Swapping side chains on a nanobody against acyl-protein thioesterase 1

The target was acyl-protein thioesterase 1 from Fibularhizoctonia psychrophila: MEAVSKHSATIVFVHGLGDSGFGMKHIAETFQANPALKHIKWVLPHAPGRAVTANRGKAMPAWFDVVEFGSTDKEDETGMLETVSYLNGLIEKEVGAGVPPERVVLGGFSQGGAMTLLTGLTNERRLGGLVVLSGRLPLLNKFKSVTAPHSARMPIFWGHGTSDAMITYQRADESVDFLTKELGFSRSAGAVTGLEFHPYAHMGHSTSPQELTDLAAWLKRVVPDARASCDAIQLDPRTDDWLR

The binder began as this nanobody: QVQLQESGGGLVQAGGSLRLSCAASGGTSSILAMGWFRQAPGKEREFVAASDWNKDKTYYADSVRGRFTISRDNAKNTVYLEMNSLKPEDTAVYYCAASKYLLEDSPGEEEYDFWGQGTQVTVSS

A model of the two together, with the target as the first chain:
Amino acid sequence: MEAVSKHSATIVFVHGLGDSGFGMKHIAETFQANPALKHIKWVLPHAPGRAVTANRGKAMPAWFDVVEFGSTDKEDETGMLETVSYLNGLIEKEVGAGVPPERVVLGGFSQGGAMTLLTGLTNERRLGGLVVLSGRLPLLNKFKSVTAPHSARMPIFWGHGTSDAMITYQRADESVDFLTKELGFSRSAGAVTGLEFHPYAHMGHSTSPQELTDLAAWLKRVVPDARASCDAIQLDPRTDDWLR
Amino acid sequence: QVQLQESGGGLVQAGGSLRLSCAASGGTSSILAMGWFRQAPGKEREFVAASDWNKDKTYYADSVRGRFTISRDNAKNTVYLEMNSLKPEDTAVYYCAASKYLLEDSPGEEEYDFWGQGTQVTVSS
Repeated sequence: MEAVSKHSATIVFVHGLGDSGFGMKHIAETFQANPALKHIKWVLPHAPGRAVTANRGKAMPAWFDVVEFGSTDKEDETGMLETVSYLNGLIEKEVGAGVPPERVVLGGFSQGGAMTLLTGLTNERRLGGLVVLSGRLPLLNKFKSVTAPHSARMPIFWGHGTSDAMITYQRADESVDFLTKELGFSRSAGAVTGLEFHPYAHMGHSTSPQELTDLAAWLKRVVPDARASCDAIQLDPRTDDWLR
Repeated sequence: QVQLQESGGGLVQAGGSLRLSCAASGGTSSILAMGWFRQAPGKEREFVAASDWNKDKTYYADSVRGRFTISRDNAKNTVYLEMNSLKPEDTAVYYCAASKYLLEDSPGEEEYDFWGQGTQVTVSS
């Protein structure tokens, strides 16, 4: 039986347009400093450089092209699907390293939140949960036809500012309505299942201390410290057991 | 049409503090970034600080890092520049600027679409 690894859960956290995995490091460090969450490994990928049409064609880190800010009818489906393939590869790497799929969380901010939804809800594996910070549901007209069976059983944390000018609160609300009405998600609060939607008054296209506090509580529920759980379980000594 | 109005300038002694405000009006939903520039007499206008909407992303000139803080109140469509530990070389006209685009890592004047009239800051020794 092999030794239990240092971490028992993984979050893959996808940055927004024009940012980087390094730009997300401070959030990961904040959560790793929380004693209840230090069992979570953070994977912070970097988007490739892309010319962004809506931003004068300037190159910046981007998971997909933004043709027009605020538009839902001019989406870069090809770029989105390339990113889905890449993020699925990161998930499979963690699973191959011994993290059960139900202990892998996919999350993201803004553009990364959209990629979280597209990737997580089309993945054949039941992940531990999805984190959407200031995001939106991409490819709305096609989304229902591409979702995986039983995807509605994955918990979702969705945080959104009521003053967000990049992805309006109304668009977030419409995305949540689609998830509940068309994809079978149930709204919840304080549970380990369902869609937990948090509006934040006066927050723009950003995060906030309250949002990160609420996210920390959600992570404790959906991916609790497995070492504590495993240590509490009395195992039969005859077991050739590498499941600790 | 987006219009920017600065306020909060004035005379302060070295080591003191000031808070500049910039209120935006007209078409503010198109603004994706805001920032501050300054121009001392006889010098080119130089970058001071900027905030874009990409999740708490802020930029500072090296000369003000650690002393100045940029922030925004979305409910009031207002951006602020908290200026602490002021020095005589901070004396300038301070201009608010706004962009319809996300900023690059080293934002220049060409990235900004709208400009205020400026507010004078004078730091006496």

The site was mostly loops. It offered greasy side chains at Leu17, Met60, Phe69 and Met166, positive charges at Arg56 and Lys58, and polar groups at Asn55, Ser163 and Ser206. Residues are numbered sequentially along each chain, with no antibody scheme, and CDR1 to CDR3 are the nanobody's binding loops. Every structure and outcome here was computed, not measured.

The first candidate put isoleucine in place of the binder's Leu32, and the predicted effect on binding was a large improvement. In CDR1, leucine had rested against the target's Phe69, while isoleucine reached Met166 too. Its different branching probably suited this greasy patch, even though the binder's Glu110 lost a backbone hydrogen bond to target Arg56. This became the working design.

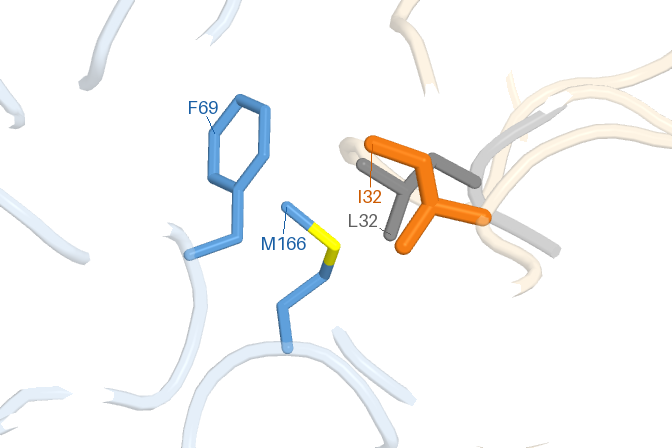
Isoleucine in place of Leu32 beside Phe69 and Met166, with the old side chain gray, the new one orange and target residues blue. Throughout, dashed lines are the polar contacts of just the one model drawn; only those that persist from model to model count as bonds in the text.

Next came leucine in place of Ser30, arginine in place of Lys57 and serine in place of Pro107, which appeared highly detrimental to predicted binding. None of the old residues had steady contacts. Leu30 now met the target's Phe69, Ala165 and Met166, Arg57 hydrogen-bonded to its backbone at Leu17 and Gly18, and Ser107 stayed free. But the pose shifted, and the losses included binder Ile32's contact with Met166 and binder Asn54's hydrogen bond to Leu17.

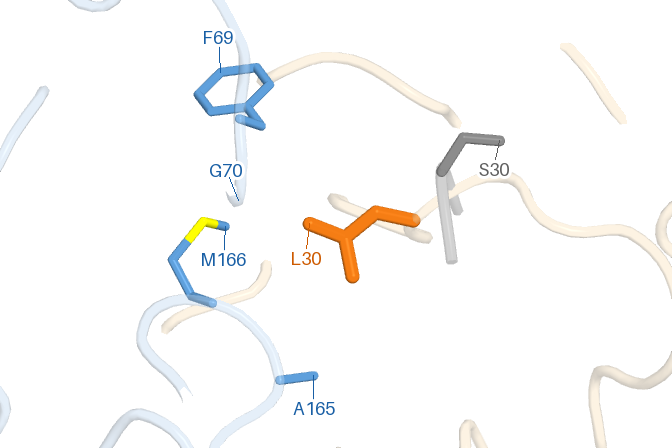
Leucine in place of Ser30, near target Phe69, Ala165 and Met166.

Modeling suggested that serine in place of Asn54 cost the binder much of its affinity. This CDR2 asparagine had hydrogen-bonded to the backbone of target Leu17. Serine may be too short to do so, though no reliable pose emerged to check.

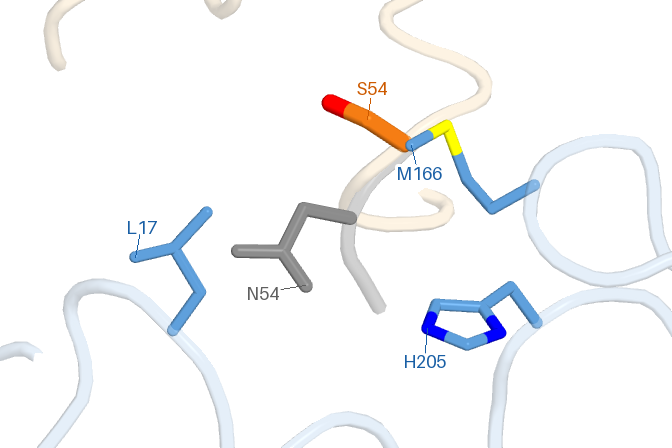
Serine in place of Asn54, near target Leu17, Met166 and His205.

With leucine in place of Ser30 alone, predicted binding dropped. The previously idle CDR1 position again reached target Phe69, Ala165 and Met166, and again the nanobody moved. Its Lys55 lost contact with target Phe109 and a backbone hydrogen bond to His205, so the new packing seemed to cost more than it earned.

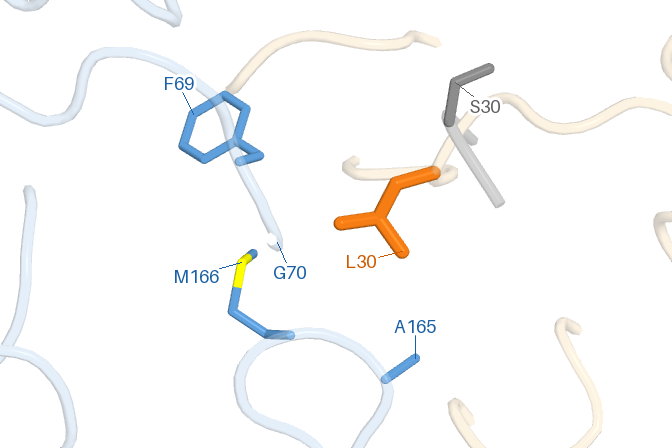
Leucine in place of Ser30, with target Phe69, Gly70, Ala165 and Met166.

Another candidate combined leucine in place of Ser30, phenylalanine in place of Asn54 and asparagine in place of Asp113. Judged against the working design, the computed effect was an improvement. Leu30 touched target Phe69, Phe54 traded a hydrogen bond for packing against Leu17 and Met166, and Asn113 gave up a salt bridge to Arg56. The binder's Asp56 also reached target Gly204 and Ser206, and its framework Arg72 bonded to the backbone of Ser163, while its Trp53 and Lys55 lost contacts. A ring against two greasy residues is a plausible source of the gain, but that swap was never isolated. All three were carried forward.

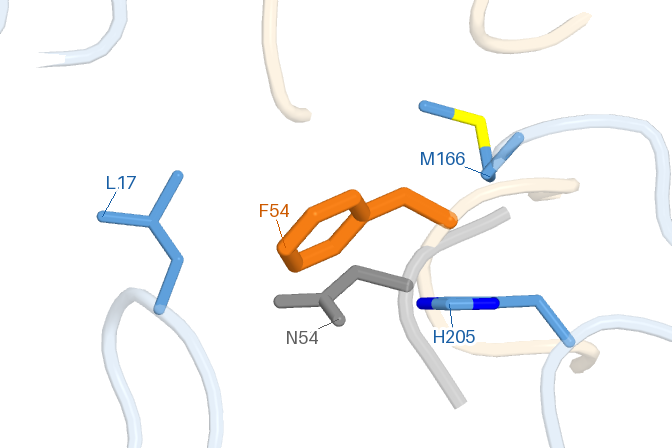
Phenylalanine in place of Asn54, near target Leu17, Met166 and His205.

Methionine in place of Leu30, with arginines in place of Tyr101 and Leu102, looked severely harmful to modeled binding. Leu30 had touched target Phe69. In CDR3, Tyr101 had lain along the target's Ala54, Asn55 and Arg56, and Leu102 against its Asn55, Met60 and Phe69. The candidate had no dependable pose, perhaps because it brought positive charges toward target Arg56 and Lys58 while removing nonpolar packing.

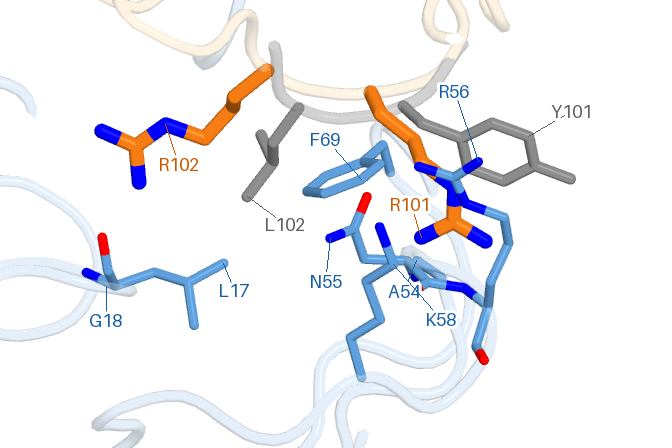
Arginines in place of Tyr101 and Leu102, laid onto the earlier pose near target Asn55, Arg56, Lys58 and Phe69.

With aspartate back in place of Asn113, modeling suggested that the binder retained its affinity. Asparagine had no steady partner, whereas aspartate restored the salt bridge to target Arg56. Such pairs often earn little when water competes for both charges, which may apply here. The working design kept Asn113.

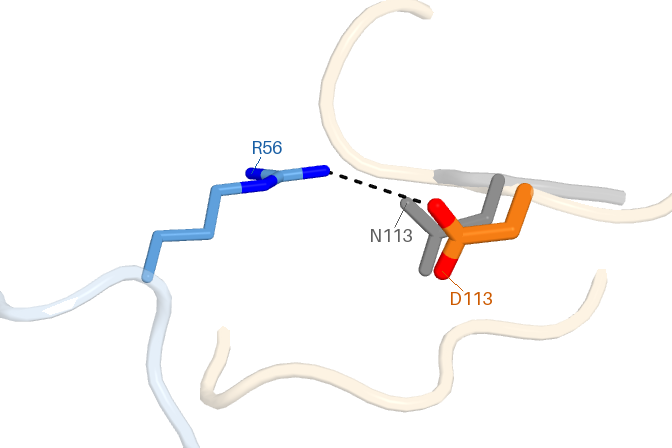
Aspartate in place of Asn113, beside target Arg56.

Given histidine in place of Ile32, predicted binding fell sharply. Histidine still touched target Phe69 and Met166, but the pose changed, and the binder's Leu30, Trp53 and Asp56 each lost a contact despite gains at its Phe54 and Leu102. A flat, polar ring was probably a poor substitute for a branched hydrocarbon.

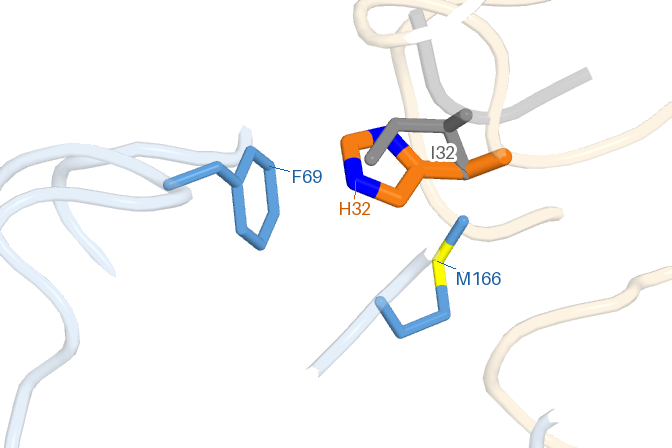
Histidine in place of Ile32, beside target Phe69 and Met166.

The computed effect of valine in place of Tyr101 was a reduction in binding. Valine kept contact with the target's Asn55 and Arg56 but missed Ala54, suggesting that tyrosine's broad ring covered this loop better.

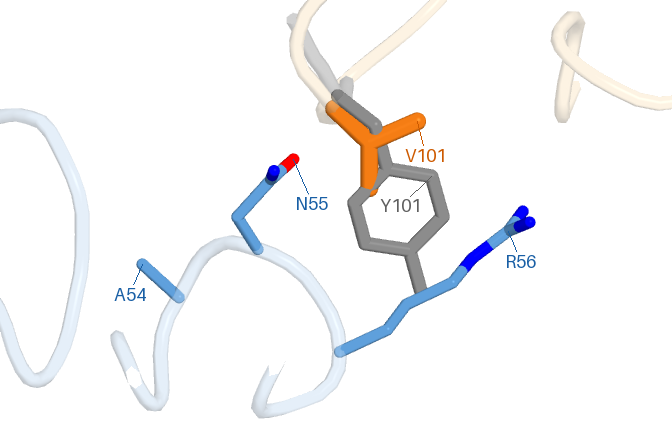
Valine in place of Tyr101, beside target Ala54, Asn55 and Arg56.

Glycine in place of Tyr101 appeared very damaging to predicted binding. No side chain remained to cover target Ala54 through Arg56, and the nanobody could not be placed with confidence. Beyond the lost packing, glycine may have loosened CDR3.

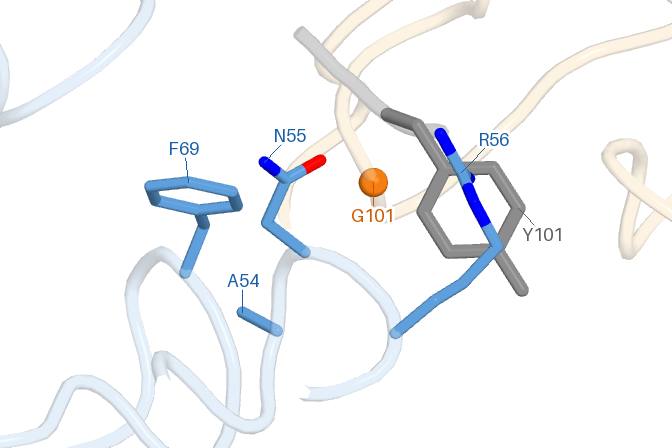
Glycine in place of Tyr101, near target Ala54, Asn55, Arg56 and Phe69.

With tyrosine in place of Lys55 and histidine in place of Lys100, modeling suggested a large loss of affinity. Lys55 had only grazed target His205, while tyrosine packed against Gly16, Leu17 and Phe109 and hydrogen-bonded to the backbone of the first two. Binder position 100 stayed marginal, brushing target Phe69. Meanwhile the binder's Ile32 lost Met166, and its Asp56 lost Gly204 and Ser206. Those losses may have outweighed the new contacts, though neither swap was tested alone.

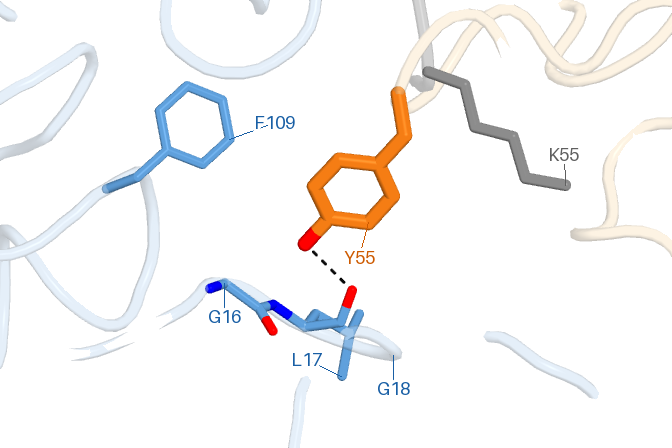
Tyrosine in place of Lys55, near target Gly16, Leu17 and Phe109.

With serine in place of Leu30 and threonine in place of Ser99, expected binding stayed about level. Serine merely skimmed target Glu68 and Phe69, where leucine had packed against Phe69, and binder position 99 had no steady contact either way. This hinted that Leu30 contributed little. The working design was unchanged.

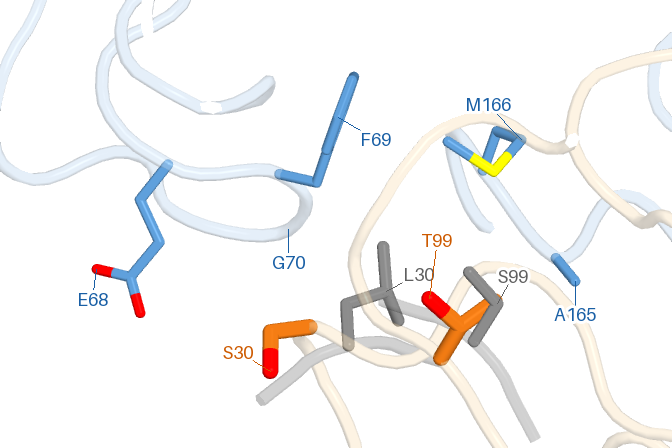
Serine in place of Leu30 and threonine in place of Ser99, with target Glu68, Phe69 and Met166.

The predicted effect of glycine in place of Ile32 and arginine in place of Tyr101 was a large reduction in binding. Isoleucine had spanned target Phe69 and Met166, and tyrosine had covered target Ala54 through Arg56. No trustworthy pose emerged. An uncovered greasy patch, a positive charge near target Arg56, or both could have been responsible.

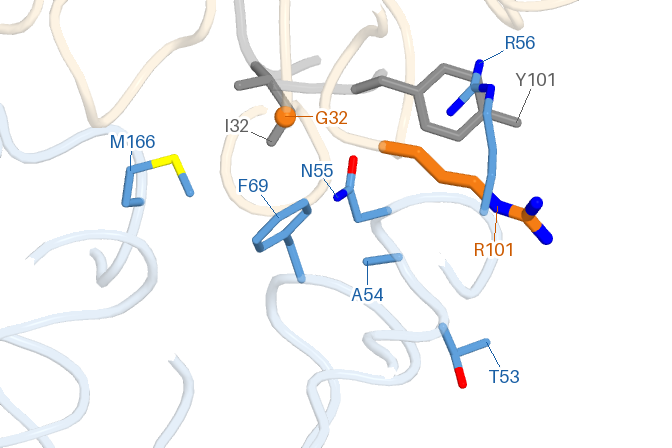
Glycine in place of Ile32 and arginine in place of Tyr101, near target Asn55, Arg56, Phe69 and Met166.

Phenylalanine in place of Trp53, together with serine in place of Pro107, appeared beneficial to predicted binding. The smaller CDR2 ring kept tryptophan's contact with target Ala165, and position 107 in CDR3 still had no steady partner. The binder's framework Asn74 gained a hydrogen bond to target Ser163, which may have helped, but the contacts did not reveal which swap was responsible. Both were kept.

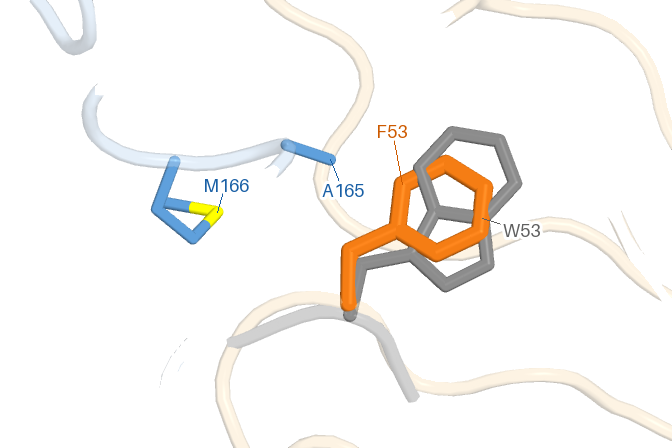
Phenylalanine in place of Trp53, beside target Ala165 and Met166.

That candidate was the best overall, with a confidently modeled interface and far better predicted binding than the starting nanobody. It carried Leu30, Ile32, Phe53, Phe54, Ser107 and Asn113.

Its sequence was: QVQLQESGGGLVQAGGSLRLSCAASGGTSLIIAMGWFRQAPGKEREFVAASDFFKDKTYYADSVRGRFTISRDNAKNTVYLEMNSLKPEDTAVYYCAASKYLLEDSSGEEEYNFWGQGTQVTVSS

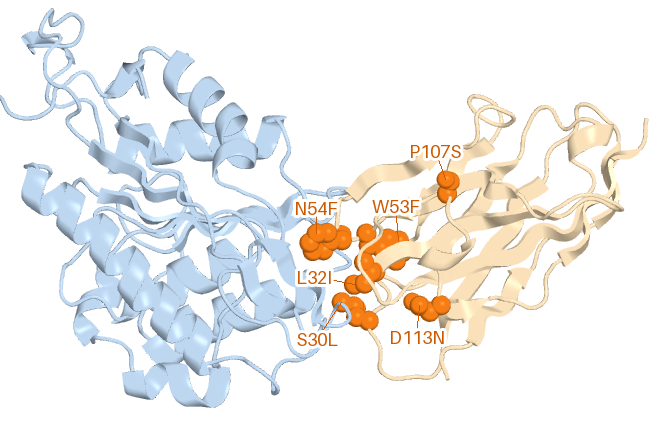
The final complex, with the target pale blue, the binder pale orange and the side chains that differ from the start as orange spheres.

Against this target, the predictions favored well-fitted nonpolar side chains over Leu17, Phe69 and Met166. On the binder, that meant isoleucine at 32, the only gain traced to a single swap, and phenylalanines at 53 and 54, each of which arrived with other changes. In CDR3, they favored tyrosine's broad ring at 101 along target Ala54 through Arg56, next to Leu102 against target Met60 and Phe69. Polar contacts surrounded this core: the binder's Asp56 met target Ser206, its Arg72 and Asn74 met Ser163, and its Glu104 paired with Lys58. The salt bridge from binder position 113 looked dispensable, and leucine at 30 hurt on its own and seemed to add little later.

The predictions argued against histidine at binder position 32, serine at 54, and valine or glycine at 101. Glycine at 32, tyrosine at 55 and arginine at 101 or 102 also looked worth avoiding, though each was tried only in combination.